# A nanobody against enterobactin synthase component D

The target was enterobactin synthase component D from Pseudoduganella namucuonensis, possibly a single domain of it.

Target sequence: MDDSLASNIADTIIDQHERQLLAGPWRFSQGLSLVFSAKESFFKAAFPLVKRYFDFDGVRMVDIDYAAKRFSLRVAEPLAPELPRGRILTGSFQYDEKSVFTVLAQRPSLS

Starting nanobody, numbered sequentially along the chain: DVQLQASGGGSVQAGGSLRLSCVASQNTSSIVLWGWYRQVPGSQRERVALIFEGMINYAGSVEGRFTISRDNAKNSIYLQMNNLKPEDSAVYYCRAKDYYDYWGQGTQVTVSS

This is the structural model for those sequences.
Amino acid sequence: MDDSLASNIADTIIDQHERQLLAGPWRFSQGLSLVFSAKESFFKAAFPLVKRYFDFDGVRMVDIDYAAKRFSLRVAEPLAPELPRGRILTGSFQYDEKSVFTVLAQRPSLS
Amino acid sequence: DVQLQASGGGSVQAGGSLRLSCVASQNTSSIVLWGWYRQVPGSQRERVALIFEGMINYAGSVEGRFTISRDNAKNSIYLQMNNLKPEDSAVYYCRAKDYYDYWGQGTQVTVSS
């Protein structure tokens, strides 16, 4: 996927602040894939706790450390008692050829 | 100009299964994001499942019960819905996106208890 096409669909996944984070050493499409995968990792981990629908805007990427291969997500709305607005969850990523893989460092149920 | 036709909706008892299909009118090689959304009257459309760059995302409420898939040769995506619940009742819309955002007309799913 080229960066022009990735930029066109980005609003489904990220906001303007997250878009600014992707001005790092990676191509924009690679960065967008990272955020998509990181938010998917969050959705899967949060599923047992959250009693209502929320979308990609319920959590925001707030930091990417490309050298350490780590990222940070911030809970953007009160999703559950364990997931209050502002809670930070960290994770790690790997980029293998054309694929990205992410995991969270801890489960959302832990304080 | 891509047109999407969603089908496969219907009425089933709780615990039942349905398979939705969405067929594009033209070649879809430019499509980067595919998805299924659902809407009940008076509410916003909710994301059910997405395919983006080969990665798949599900809403938490359908995780483990629904499976999205794509058949590039048929310019189609599918949604296999198992263990259906009354709260899954909605109009289901397929979505495809490249430079433009394409939506199907919807197919009604009704799950009775």

All structures and binding effects described here were predicted by computation, and none was measured at the bench.

## CDR3 and the target's N-terminal helix

The first mutant combined Y58→H/D98→F/Y99→G, and its predicted affinity was lower than that of the starting design, which remained the current lead. In CDR3, the backbones of D98 and Y99 had hydrogen-bonded to target N8, and Y99 had rested against target L5 and N8. F98 and G99 only grazed this helix, while position 58 in CDR2 stayed in marginal contact with target E40. The loosened CDR3 was a plausible cause, although no single edit could be blamed.

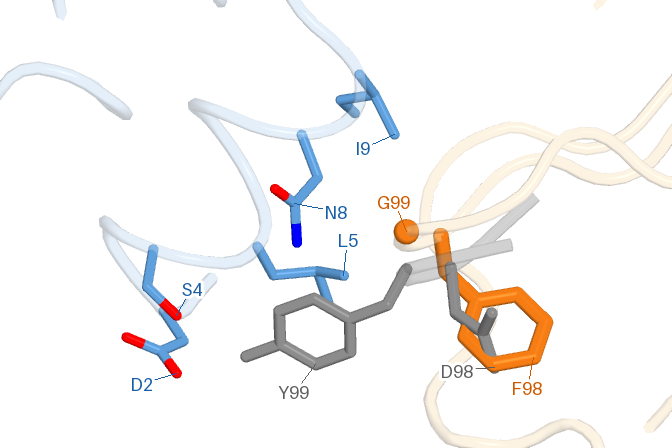
Y99→G and D98→F are shown with target D2, S4, L5, N8 and I9, with old side chains in gray, new ones in orange and target residues in blue. Only one of the repeated predictions is pictured each time, with dashes for its possible hydrogen bonds; the description keeps to bonds found in a majority of the models.

Y100→H, further along CDR3, left predicted affinity about the same and was not kept. The tyrosine had only brushed target N8 and the histidine made no lasting contact, so there was apparently little to lose.

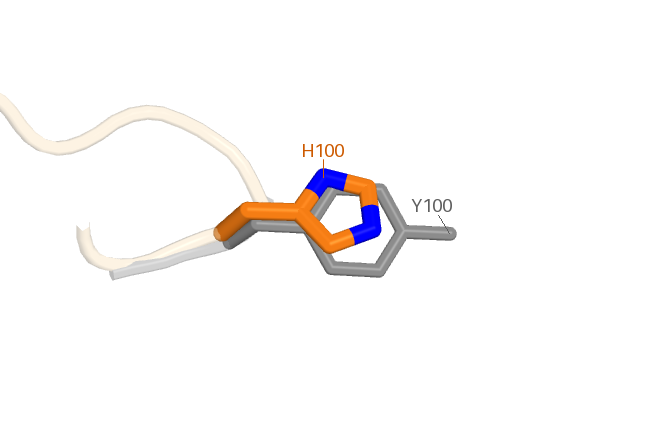
Y100→H is shown, with no target residue near enough to draw.

## Side chains facing target I9, T12, F36 and F56

With L50→A in CDR2, predicted affinity was far lower. The leucine had lain against target F36 and F56, and the mutant could not be placed reliably on the target. A methyl group was probably too short to reach these aromatic rings.

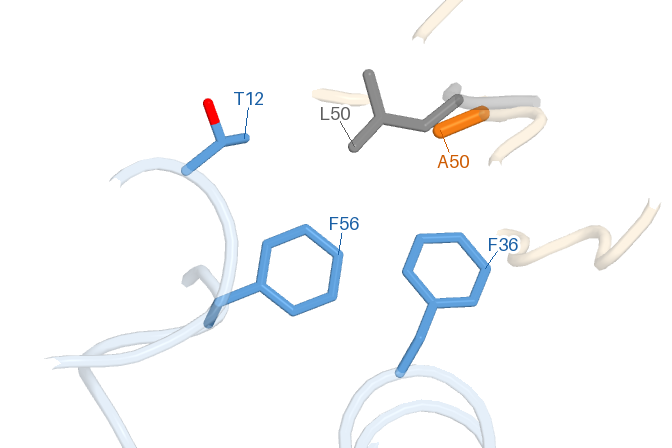
L50→A is shown with target T12, F36 and F56.

The CDR3 edit K97→H gave higher predicted affinity, and this mutant became the current lead. The lysine had contacted target I9, whereas the histidine lay against both N8 and I9, although binder Y99 lost its packing against target N8. A compact ring may have suited the helix surface better than a long, charged chain.

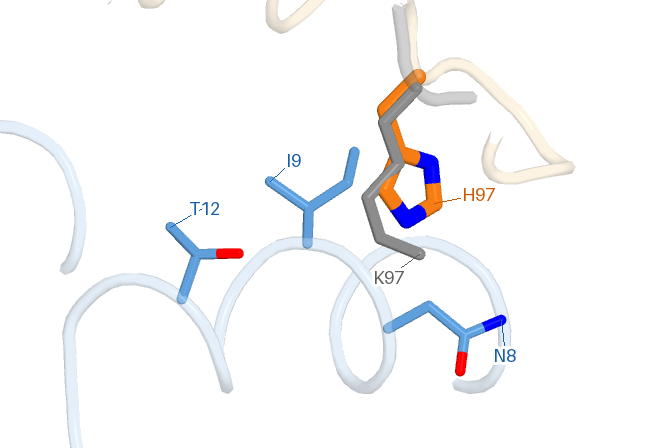
K97→H is shown with target N8, I9 and T12.

L50→H, made on this new lead, had far lower predicted affinity. Leucine had been in contact with target F56, but with histidine no dependable binding arrangement emerged. A polar ring was presumably a poor substitute for an aliphatic chain on this hydrophobic patch.

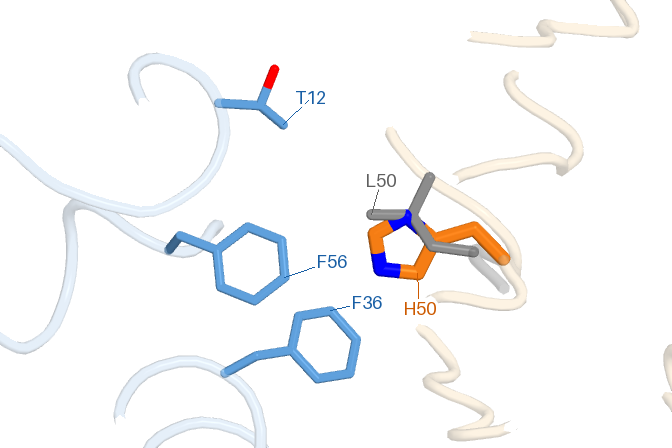
L50→H is shown with target T12, F36 and F56.

Predicted affinity was also far lower for R95→H, at the base of CDR3. The arginine had hydrogen-bonded to target T12, and the mutant's position on the target was uncertain. Histidine probably lacked the reach to preserve that bond.

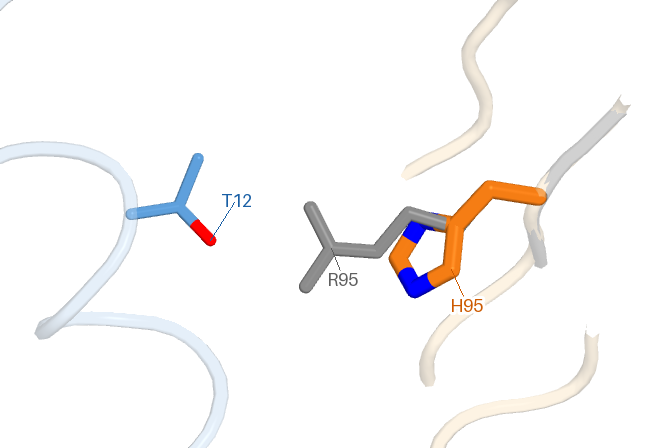
R95→H is overlaid on the earlier design's pose, beside target T12.

D98→N lowered predicted affinity. In the current lead, the aspartate only skimmed target L5 and I9, and the asparagine did likewise while also brushing N8. These contacts did not explain the loss, but the similar size of the two side chains suggested that the negative charge mattered.

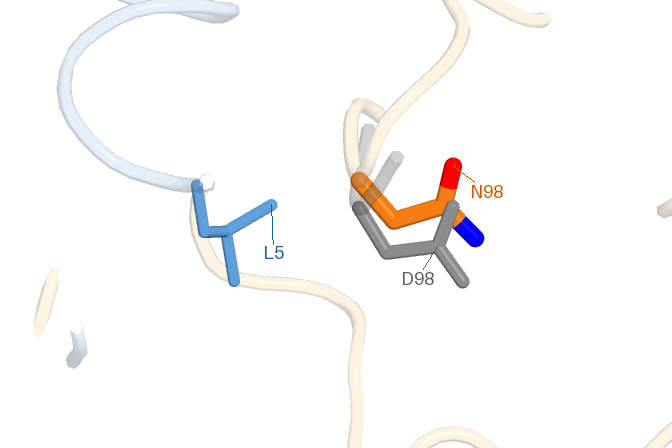
D98→N is shown with target L5.

In CDR1, L33→Y brought far lower predicted affinity. Tyrosine kept the leucine's contact with target T12, but elsewhere binder V32 parted from target I9, binder N57 left target F36, and binder R47 lost its hydrogen bond to the backbone of target F54. Such scattered losses suggested that the bulky ring had shifted the whole nanobody.

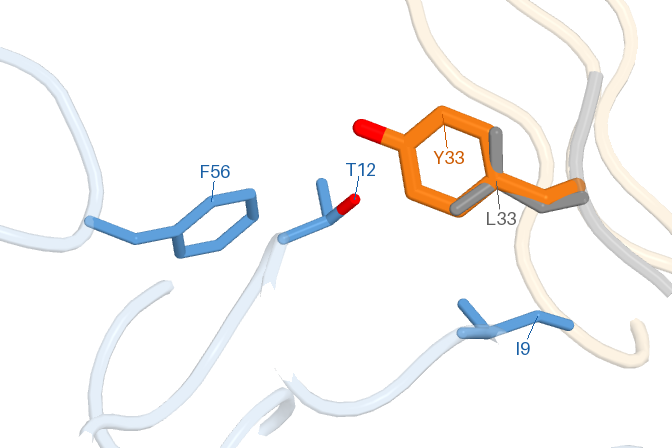
L33→Y is shown with target I9, T12 and F56.

## The CDR2 face and the CDR3 edge

The mutant E53→D/N57→Y/D98→S had lower predicted affinity than the current lead. In CDR2, E53 had only grazed target S33, whereas D53 lay against target M1 and hydrogen-bonded to its backbone. Y57 contacted target F36, E40 and F43, but gave up the asparagine's hydrogen bond to E40 and its contact with F56. S98 remained peripheral, and binder R47 lost its bond to the backbone of target F54. Position 57, position 98 or both might have outweighed the new bond at 53.

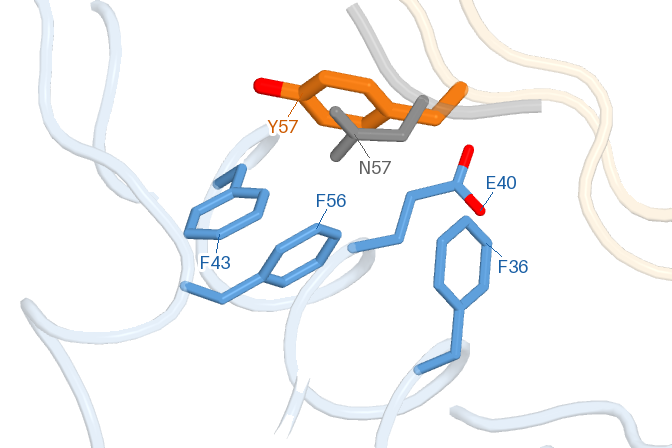
N57→Y is shown with target F36, E40, F43 and F56.

On its own, D98→V made predicted affinity far lower. Although the aspartate had only faint contact with target L5 and I9, the valine mutant yielded no trustworthy complex. A branched, nonpolar residue may have disturbed the shape or solvation of the loop.

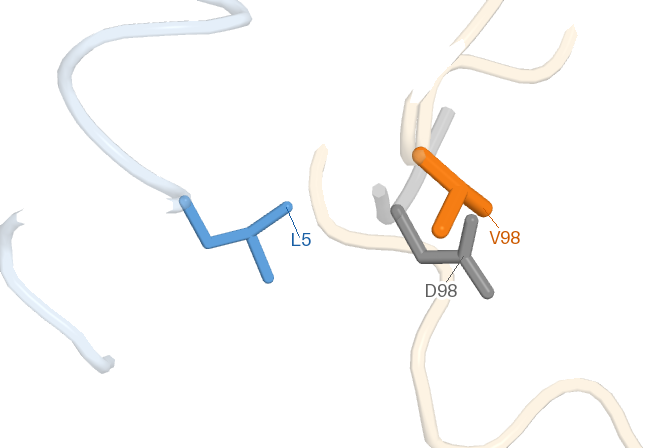
D98→V is shown with target L5.

Predicted affinity was higher with F52→M in CDR2, and the edit was carried forward. Methionine retained the phenylalanine's contacts with target I9, I13, L32 and F36 and also reached M1 and S33. Binder L33 now met target I9, and binder S61 met target F47. Target E40 lost its hydrogen bond to binder N57 but gained one to the backbone of binder Y58. A flexible hydrophobic chain probably fitted between the target helices more easily than a rigid ring.

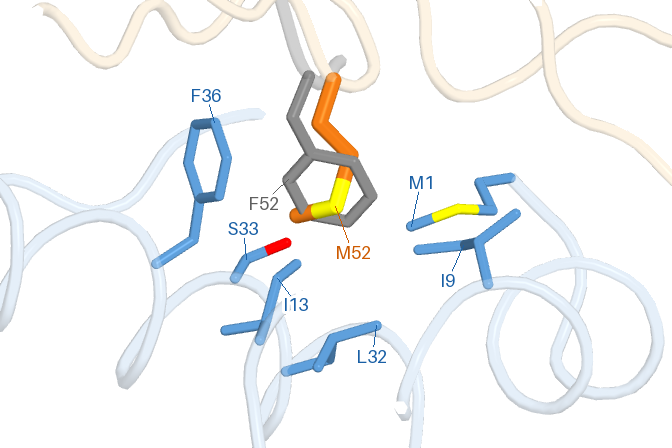
F52→M is shown with target M1, I9, I13, L32, S33 and F36.

E53→D/N57→T/Y100→H raised predicted affinity further and became the current lead. D53 kept the glutamate's contact with target M1 and added a hydrogen bond to its backbone. T57 stayed against target F36 and F56, left F43, and hydrogen-bonded to E40, which N57 had merely rested against in the preceding lead. Position 100 had no lasting contact before or after.

In the framework, E63 gained a salt bridge with target K44, and R47 settled against target D55 while losing its contact with F43 and its bond to F54. Binder L50 also drew away from target F36. The added polar pairings plausibly accounted for the gain, but the edits' shares could not be separated.

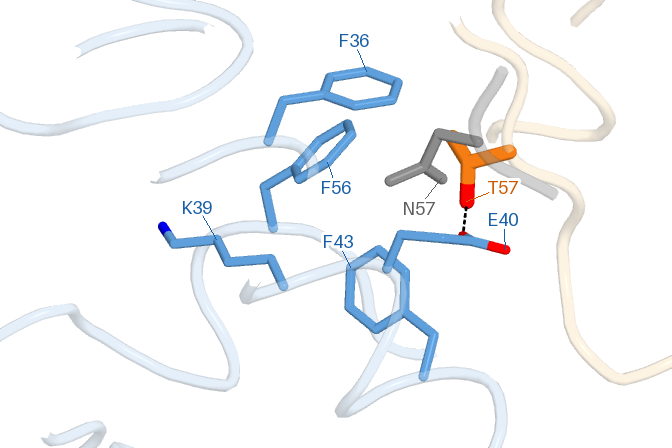
N57→T is shown with target F36, K39, E40, F43 and F56.

## The rim and the hydrophobic centre

For H97→Y/Y99→F/H100→Y, all in CDR3, predicted affinity was far lower. H97 had lain against target I9 and Y99 against target S4, L5 and N8, but the mutant could not be positioned with any certainty. Since tyrosine and histidine had earlier been about equivalent at 100, the larger ring at 97 or the missing hydroxyl at 99 seemed likelier causes.

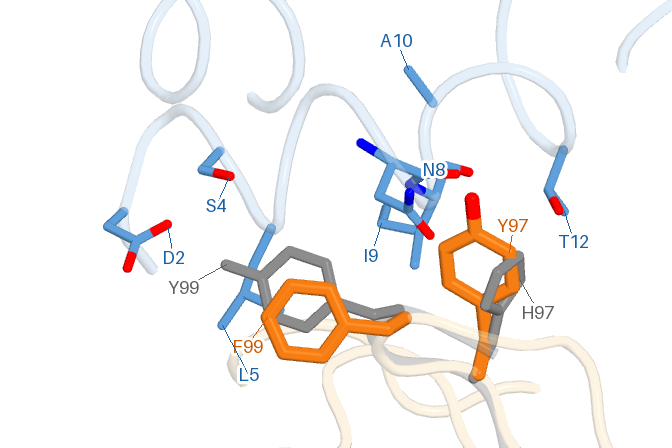
Y99→F and H97→Y are overlaid on the earlier design's pose, with target D2, S4, L5, N8, I9, A10 and T12.

The CDR2 mutant I56→N had lower predicted affinity. Either residue only brushed target F36 and E40, so the effect was probably indirect. The salt bridge between binder E63 and target K44 disappeared. New contacts, from binder R47 to target F43 and from binder T57 and Y58 to target E40, apparently did not compensate.

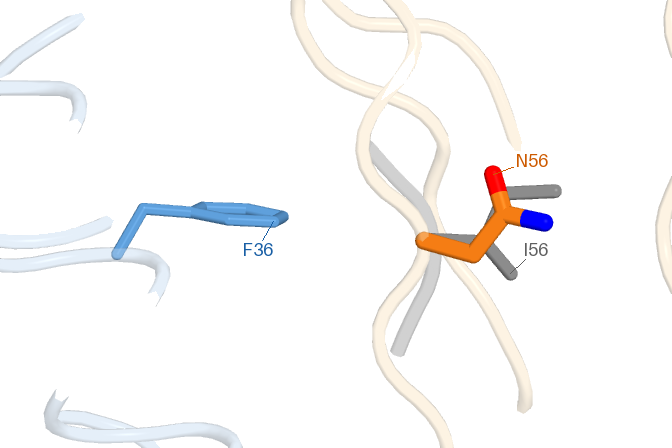
I56→N is shown with target F36.

L50→W sent predicted affinity far lower. Where leucine had contacted target F56, tryptophan also reached T12, I13 and F36. However, binder V32 and L33 both lost target I9, and L33 lost target T12 as well. The large indole seemed to gain its contacts by prising CDR1 off the target.

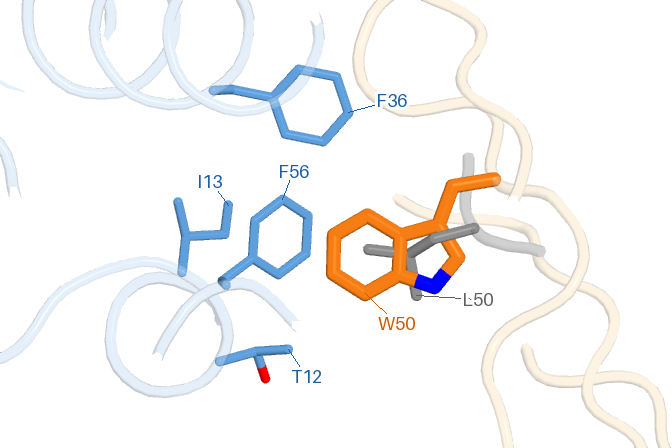
L50→W is shown with target T12, I13, F36 and F56.

With D98→L, predicted affinity was again far lower. The aspartate had skimmed target L5, N8 and I9, while leucine brushed only L5, and binder Y99 lost its packing against that residue. Binder R47 and T57 gained contacts with target F43 and E40, respectively, but binder E63 came close to the like-charged target E40. Leucine may have unsettled the loop that positioned Y99.

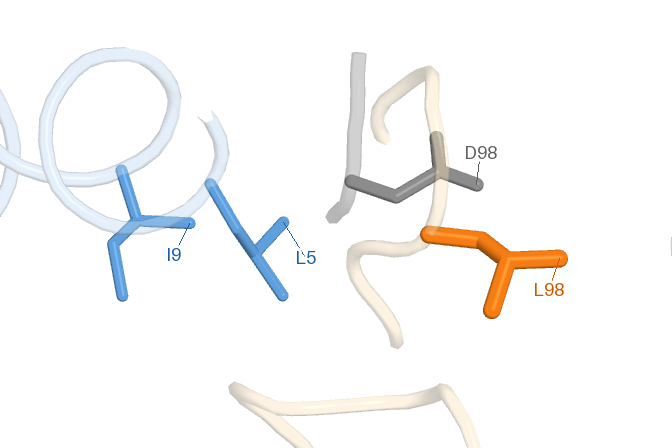
D98→L is shown with target L5 and I9.

D98→T gave lower predicted affinity, a milder loss than with valine or leucine. The light contacts with target L5, N8 and I9 were unchanged and did not explain it. Binder R47, T57 and E63 changed partners as in the leucine mutant, but Y99 kept its hold. Polarity seemed to stand in only partly for the aspartate's charge.

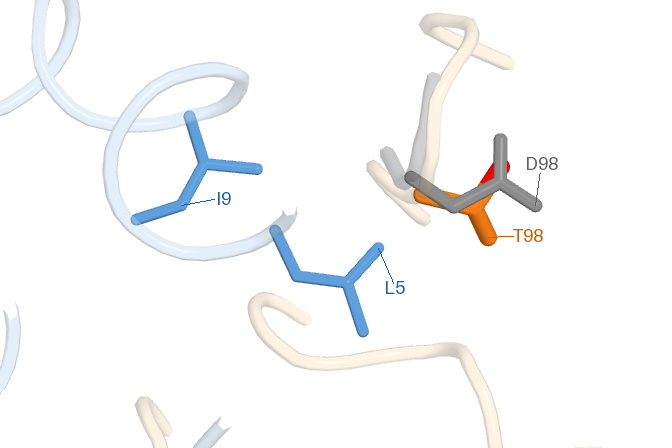
D98→T is shown with target L5 and I9.

The CDR1 edit L33→E resulted in far lower predicted affinity. Leucine had rested on target I9 and T12, and no reliable complex was found with glutamate. Burying a carboxylate against this largely nonpolar surface was probably too costly.

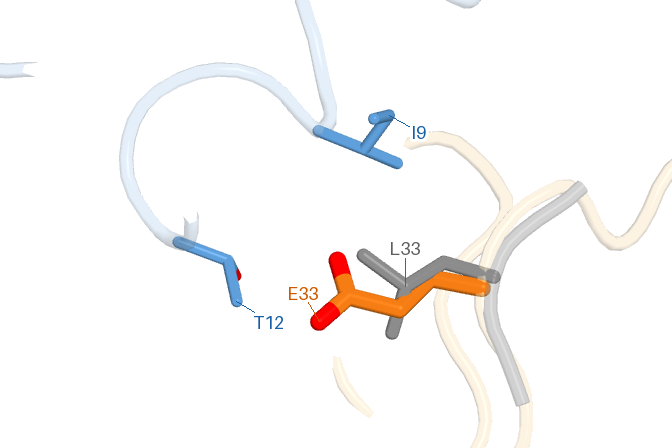
L33→E is overlaid on the earlier design's pose, with target I9 and T12.

## The whole interface

The best design carried F52→M/E53→D/N57→T/K97→H/Y100→H. Its predicted affinity was far higher than that of the starting nanobody, and its interface was modelled with confidence.

Final sequence: DVQLQASGGGSVQAGGSLRLSCVASQNTSSIVLWGWYRQVPGSQRERVALIMDGMITYAGSVEGRFTISRDNAKNSIYLQMNNLKPEDSAVYYCRAHDYHDYWGQGTQVTVSS

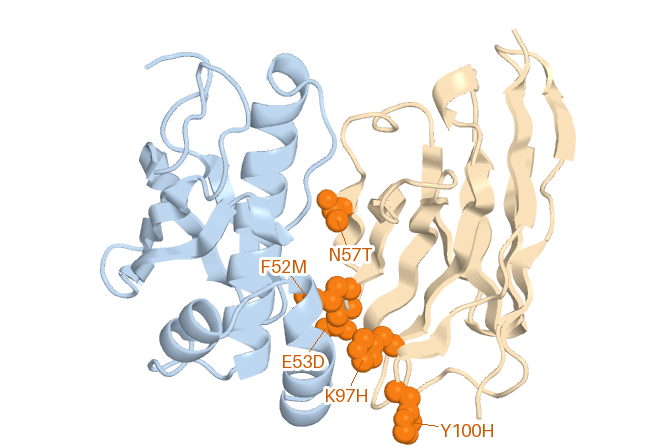
The final complex is shown with the target in pale blue, the binder in pale orange and the side chains that differ from the start as orange spheres.

The predictions favored medium-sized hydrophobic side chains at the centre: binder L33 on target I9 and T12, L50 on target F56, and M52 among target I9, I13, L32 and F36. Binder V32 and M55 extended this surface but were never varied. Fit appeared to matter more than added contact, since smaller, larger and polar replacements at 50 all fared far worse, as did bulky or charged ones at 33.

Around that centre, the favored design paired binder D53 with the backbone of target M1, T57 with target E40 and the long R95 with target T12, although D53 and T57 were tested only alongside other edits. The unedited framework residues R47 and E63 formed salt bridges with target D55 and K44, respectively.

In CDR3, the predictions favored histidine at 97 and retained Y99 against the target's N-terminal helix, while position 100 accepted tyrosine or histidine. They also favored keeping aspartate at 98 despite its faint contacts. Every single edit tried there lowered predicted affinity, and the nonpolar valine and leucine were the ones most to be avoided.